Side-chain substitutions in a minibinder against a Clostridium protein

The target was the C2185-like N-terminal domain-containing protein from Clostridium.

Target sequence: MFKVIIFGTGKSANIVENMLNDKVEILAYSDNNQSKWRQKRNSKTIISPKQLNEYEYDYVIIGSQFNEEIYMQLVSIGVPSSKIFQFYKFADNYNNYYKNNIKYFLSVCENVELISTGISYSWFGFKCDVCEKKAFNFAFGSQDLFYDFFTVKHLFENYSEKMSCVKYALIGISYYSFQYDMSLSSMRGKVILYYDVLRNAHNFKEINRVYNEYDINRRVADKIFKKNADGNYEFKLEVPTLNEYEDNWLIGKKQANIDCNKNYPETVKENIQIVKDYIKFLEDHNVKPIIVVYPATKYYTENFSKRIEDEFHFIINQIEKKYNFQYIDCFRSDLFTDDDFRDVSHLNLRGAEKFTKILNEKIKW

Starting binder sequence: MRKISDKPVRDFTPEEIEYIGVAVPVFFYLTDLEELTPDTLAKFLLKYQPDLNIDIDDRGRVIINLSPGGARLVVEIRR

Here is the predicted structure of the unmutated complex.
Amino acid sequence: MFKVIIFGTGKSANIVENMLNDKVEILAYSDNNQSKWRQKRNSKTIISPKQLNEYEYDYVIIGSQFNEEIYMQLVSIGVPSSKIFQFYKFADNYNNYYKNNIKYFLSVCENVELISTGISYSWFGFKCDVCEKKAFNFAFGSQDLFYDFFTVKHLFENYSEKMSCVKYALIGISYYSFQYDMSLSSMRGKVILYYDVLRNAHNFKEINRVYNEYDINRRVADKIFKKNADGNYEFKLEVPTLNEYEDNWLIGKKQANIDCNKNYPETVKENIQIVKDYIKFLEDHNVKPIIVVYPATKYYTENFSKRIEDEFHFIINQIEKKYNFQYIDCFRSDLFTDDDFRDVSHLNLRGAEKFTKILNEKIKW
Amino acid sequence: MRKISDKPVRDFTPEEIEYIGVAVPVFFYLTDLEELTPDTLAKFLLKYQPDLNIDIDDRGRVIINLSPGGARLVVEIRR
């Protein structure tokens, strides 16, 4: 029997209660709202945080959207971190979309002929079921060139029979991709999802600490929650069309500035080598590489840094001298209208279908 | 398209969207594989957020309408 105190008495606590297995006893609830103290929830007292030390609990469960604040509060009053379960962190990390996509590919896909890698532009902009070849998409938001390559390398090295029909790789790339290292960026927290599969943290120095915290949450969940059914799913926020009444020129300028505010020569040097290694790896496996730049709106492209764009084209031209690949650059294509985009820089579903049909015509099969 | 809930589409706050977004992985954590259907997911979500506007499309995707402007969360169950 595991004894717990649930910190929080709002809507999130309802979900936590439903997840608890029959080996858990709720001793009390805790809440920072003084007006709730001494009231009852499910016949248990709602206590002040100061009263936690009056109880002999195995775990305090943070069942509130104010997870970070409550975690820091509990640590400051002496609750050991090993006794604190962070429900919102667990829920965020439980859905390992990277791992689940690979599991789906391995379990249900047969005779895949084309694979796609890339960042958010490829994730939203490539519509597999419209592709002329049987295709599967391994692109995800924030995914850099390093994890593009190491995903493909992992698949060929460990699941060669599943990869046996692959003849084409669509390498989605943005003009700033050579400047981008996810493991050194504000998105570096996503590295743990890739590390769980690849055991490769790239340049993320905090991986051992972050992975240990992730592992602690999983171990506590195994003790206190109902048995995992191992369901798989895809989950996306869709915005159907760019809002014509917003100041899209300002939005596009801001987004272009964020994306182009990079000057990382060592990252560029590494990413050049990664692309070369990726192309050579594909050639060694008789897979034809196709490098694609996805279209964006005029609001974004007209504000895009000339320095970054010129650097990209110089690098691609240098790689093309020694490596064989198709190059399809649609960044400034006039074939797209605002109705094809979900925001200033990403295709919507209509745009993705349209673009994938254009790819079918442009690719030399 | 099947309408599962007749609640009006309204603008949801970022906090409400975060809550709904956590309920989805929880459903997949708790629910046995043979009971993973668009209808059981919709019922689960409505248990925790009863004022959701939910449709199921012809492909069986669960569509949670978050704004009159057309923003929506889309969940596709993978077997």

Binding was never measured, and all structures and outcomes described here were computed predictions.

The first variant combined the binder mutations L33->A, R72->K, V75->I and R78->M, and greatly underperformed the starting template in silico. Binder R72 had formed a salt bridge with target E238, V75 had rested on target Y233 and F235, and L33 had been peripheral. Binder R78 had hydrogen-bonded to target N101 and paired with target E234, roles for which methionine is poorly suited. The variant could not be placed reliably, and no single mutation could be blamed.

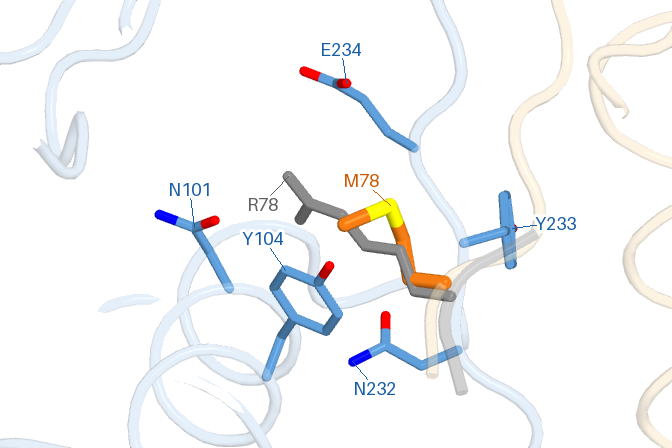
R78->M overlaid on the template's pose, with the old side chain gray, the new one orange, and target N101, Y104 and E234 among the blue residues. Here and below, any dashes link polar atoms that lie close in one sampled model; the description keeps to bonds found in a majority of the models.

F28->H alone was predicted to be strongly deleterious. In the binder's first helix, F28 had lain against target G231, N232 and Y233. Histidine left the binding mode uncertain, suggesting that this patch preferred the larger, nonpolar ring.

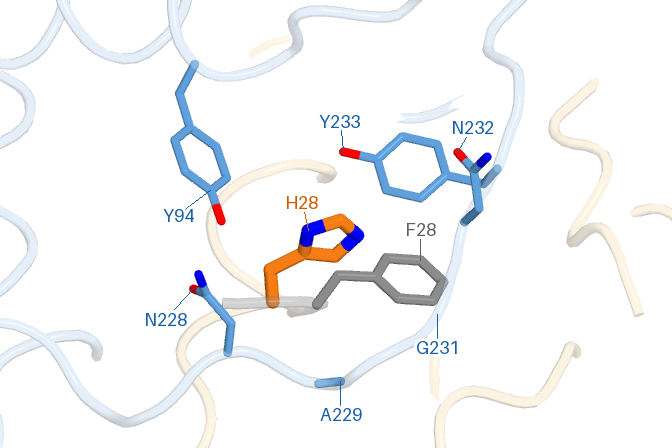
F28->H beside target Y94, G231, N232 and Y233.

Y19->D was far inferior by the score. Binder Y19, on the same helix, had covered target K11 and I15, and no dependable complex emerged with aspartate. Although a carboxylate can pair with lysine, nonpolar contact with the lysine's carbon chain and the isoleucine probably mattered more.

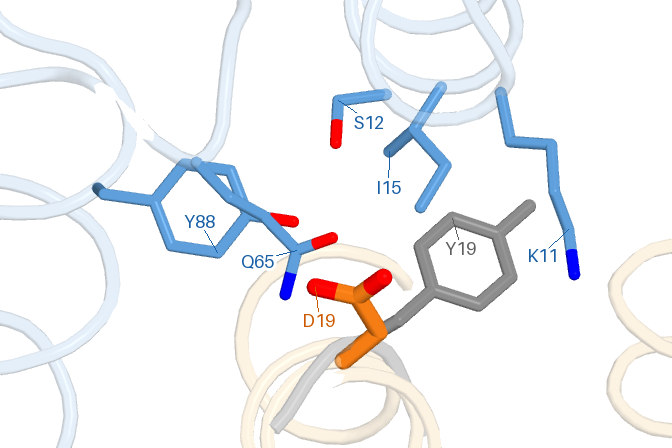
Y19->D overlaid on the template's pose, near target K11, I15 and Y88.

The variant carrying Y19->F and A71->T outperformed the template in silico and replaced it. Binder F19 still met target K11 and I15, so the hydroxyl appeared dispensable. In a binder loop, A71 had only grazed target E238 to P240, whereas the larger T71 settled against target L237. Elsewhere, binder P25 gained contact with target Y233, and binder Y48 lost its packing against target N18. The contributions of the two mutations could not be separated.

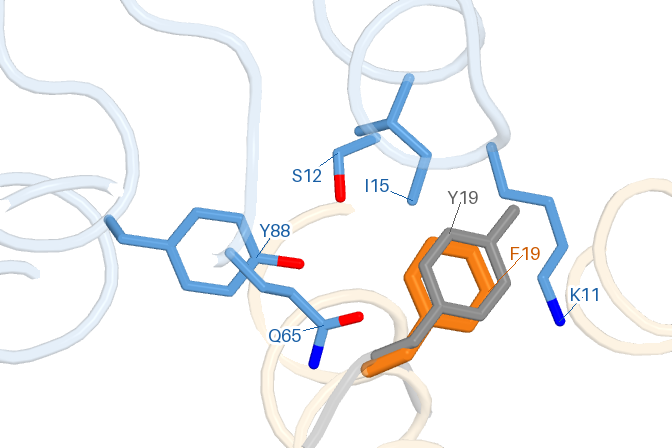
Y19->F beside target K11, I15 and Y88.

R79->Y, at the binder's C-terminus, was predicted to be highly beneficial and was carried forward. The arginine had made no persistent contact, and the tyrosine merely brushed target V108. Farther away, binder F28 gained a backbone hydrogen bond to target G231, and binder Y29 reached target K227. The binder may have seated itself differently, but the local contacts did not explain so large a gain.

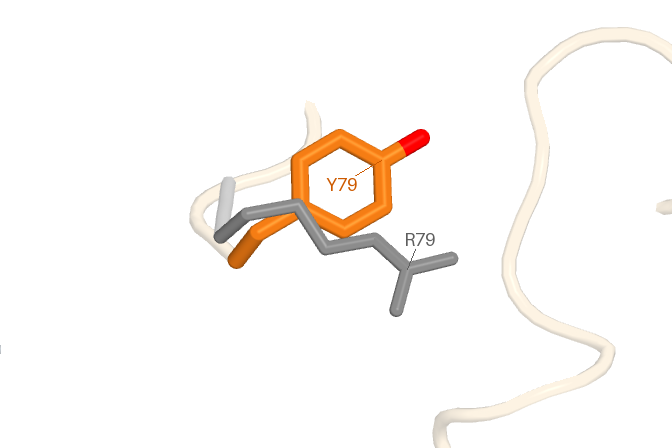
R79->Y, with no target residue close enough to be drawn.

Against this new template, V75->K with R78->E underperformed severely in silico, with no trustworthy placement. Binder V75, on the fourth strand, had faced the rings of target Y233 and F235, an unfavorable place to bury a charge. Binder R78 had hydrogen-bonded to target N101 and lain along target Y104, N232 and Y233. Glutamate is shorter and may have been repelled by nearby target E234, so either mutation could have been responsible.

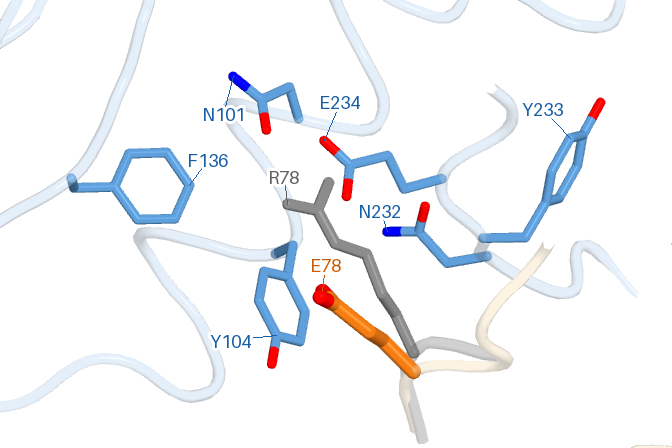
R78->E overlaid on the template's pose, near target N101, Y104 and E234.

Pairing V74->H with R78->V was also far inferior by the score. Binder V74 had bonded to the backbone of target K236 and touched target E238. Histidine favors strands less than valine does, which may have weakened this pairing, while valine at binder position 78 lacked arginine's reach and side-chain hydrogen-bond donors. The modelled complex was too uncertain to distinguish these explanations.

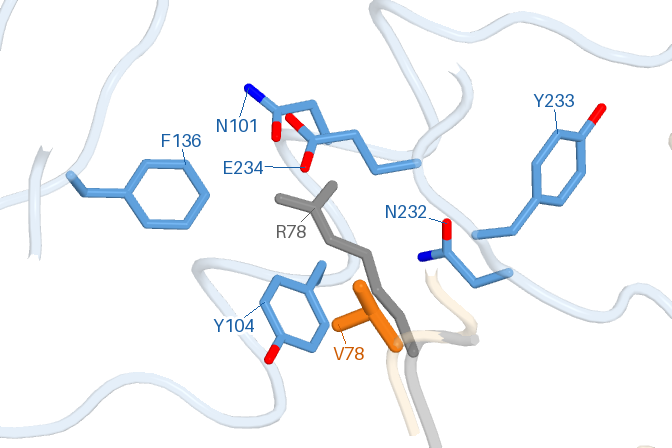
R78->V overlaid on the template's pose, near target N101, Y104 and N232.

Together, F19->T, V22->I, G70->V and E76->R were predicted to be strongly deleterious, and gave no reliable arrangement. Threonine removed the binder ring covering target K11 and I15, while isoleucine may have crowded the site that binder V22 had filled among target F87, Y88 and A91. Binder G70 had made little contact. Binder E76 had bonded to the backbone of target E234 despite their like charges, and any benefit from reversing its charge was masked.

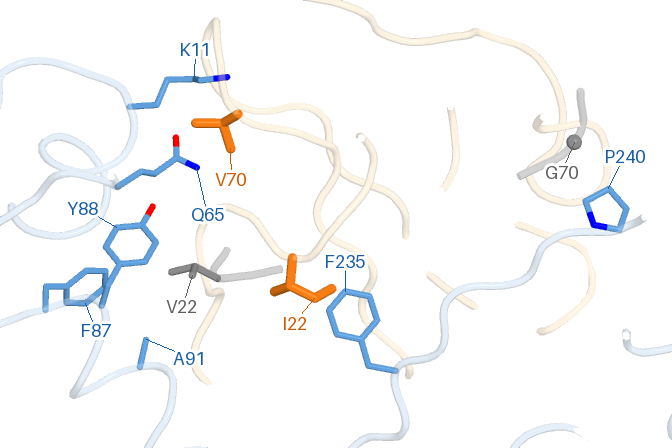
V22->I and G70->V overlaid on the template's pose, with target F87, Y88, A91 and P240.

A variant with E15->L, F19->Y, D32->P and L66->I was superior by the score and became the template. In the first helix, binder L15 kept the backbone hydrogen bond to target Q65 and added packing against it, while the restored Y19 still met target K11 and I15. The binder loop residues P32 and I66 only skimmed target A229 and L237, respectively, like their predecessors. Binder P25 lost contact with target Y233, as did binder Y29 with target K227. The leucine's packing or a loop stiffened by proline may have helped, but neither was tested alone.

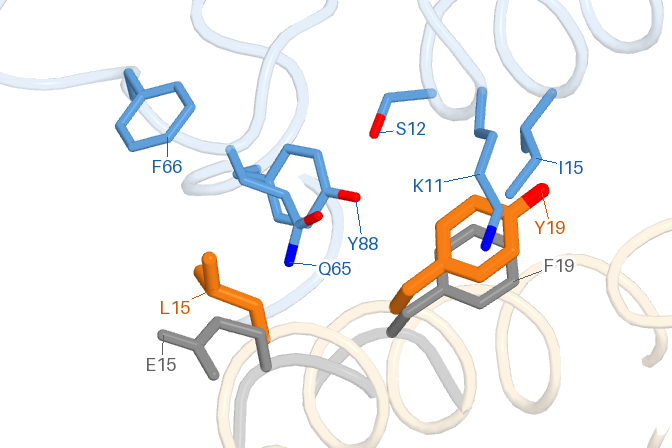
F19->Y and E15->L beside target K11, I15, Q65 and F66.

F28->Y with R78->E underperformed that template by a wide margin in silico, leaving the binder's position unresolved. Tyrosine added a hydroxyl where binder F28 had fitted against target G231 to Y233, and glutamate again replaced the arginine that had bonded to target N101. Poor tolerance of polarity at position 28 would agree with the histidine result, although the charge reversal might have sufficed.

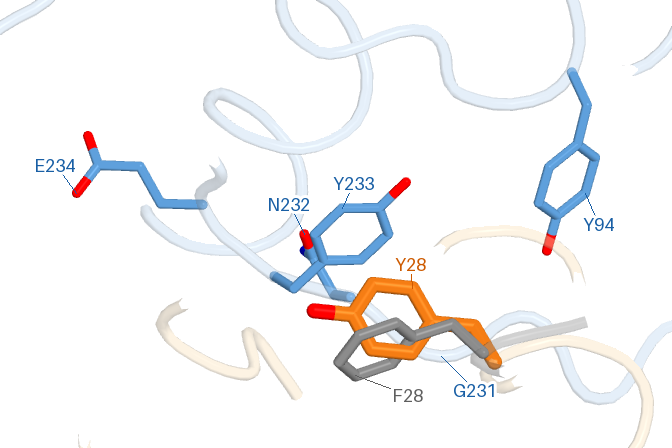
F28->Y overlaid on the template's pose, near target G231, N232 and Y233.

The combination of F28->M, Y29->L, G70->D and R72->N was predicted to be highly deleterious. Binder Y29 had nestled among target M19, F90, Y94, F225 and N228 and hydrogen-bonded to the backbone of target K226. Losing its ring along with that of F28 probably left this region underfilled, though no credible complex was available to show it. Asparagine also could not replace the salt bridge from binder R72 to target E238, near which binder D70 would have added a like charge.

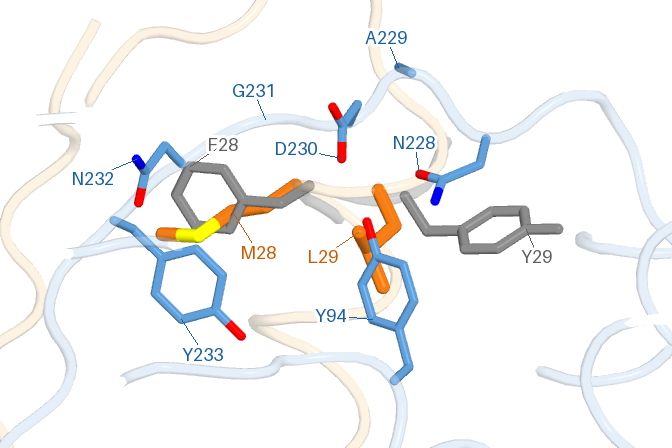
Y29->L and F28->M overlaid on the template's pose, near target Y94, N228, G231 and Y233.

By the score, a variant bearing V26->W, F28->L, L33->K and Y48->D was far inferior. Binder W26 added target N18 to valine's contacts with target I15 and M19, and binder K33 lay against target D230. However, binder L28 retained only target Y233, and D48, on the second helix, gave up tyrosine's contacts with target N14, I15 and N18. Binder Y29 also lost its hydrogen bonds to target K226 and A229. These losses apparently outweighed the gains.

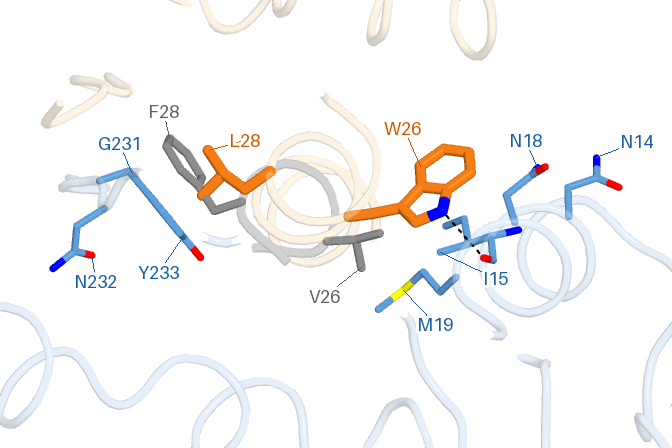
F28->L and V26->W beside target I15, N18, M19 and Y233.

Introducing L15->V, L30->P, L36->G and R78->Y was predicted to be strongly deleterious, with no well-defined binding mode. Binder L30 had contacted target M19 and K226, and proline may have distorted its helix. Valine shortened the side chain facing target Q65, glycine removed a marginal contact with target G231, and tyrosine may not have reproduced arginine's bond to target N101. The individual effects remained unknown.

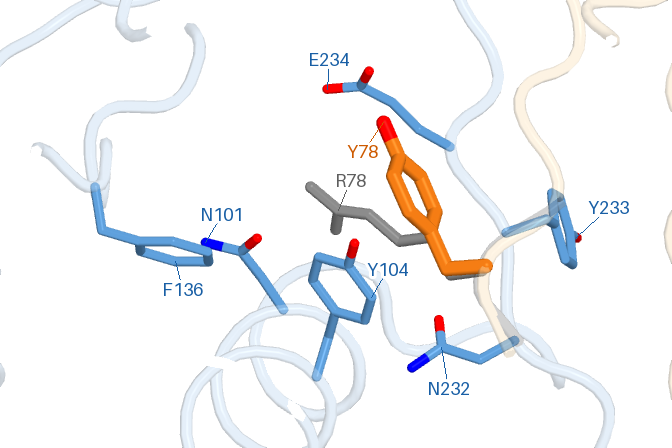
R78->Y overlaid on the template's pose, near target N101, Y104 and Y233.

The best design overall carried E15->L, D32->P, L66->I, A71->T and R79->Y, and greatly outperformed the starting binder in silico, with a confidently predicted interface.

Final binder sequence: MRKISDKPVRDFTPLEIEYIGVAVPVFFYLTPLEELTPDTLAKFLLKYQPDLNIDIDDRGRVIINISPGGTRLVVEIRY

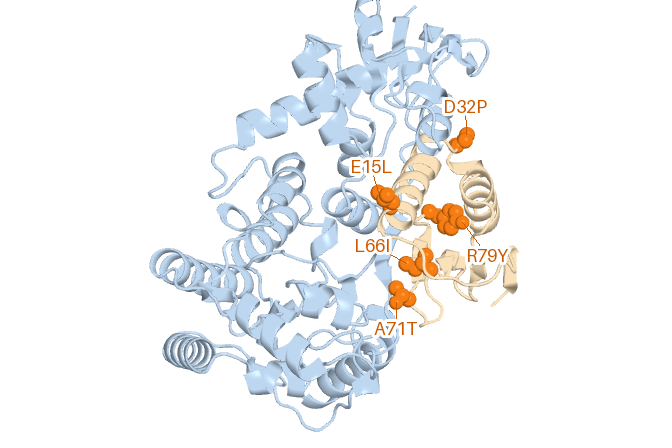
The final complex, with the target pale blue, the binder pale orange and the side chains that differ from the start as orange spheres.

Overall, the predictions favored a binder that engaged this target through a largely nonpolar helix and a paired strand. The helix carried tyrosine or phenylalanine at position 19, valines at 22 and 26, phenylalanine at 28, tyrosine at 29 and leucine at 30, supported by Y48 from the next helix. Binder R72, V74 and E76 paired with the backbone of target E238, K236 and E234, while binder L73 and V75 supplied hydrophobic contact. Binder arginines 61 and 72 met acidic target E238, and binder R78 reached target N101. Tyrosine was favored at binder position 79, for unclear reasons. The clearest changes to avoid were aspartate at 19 and histidine at 28. Every variant that replaced R78 also fared poorly, although each carried other mutations.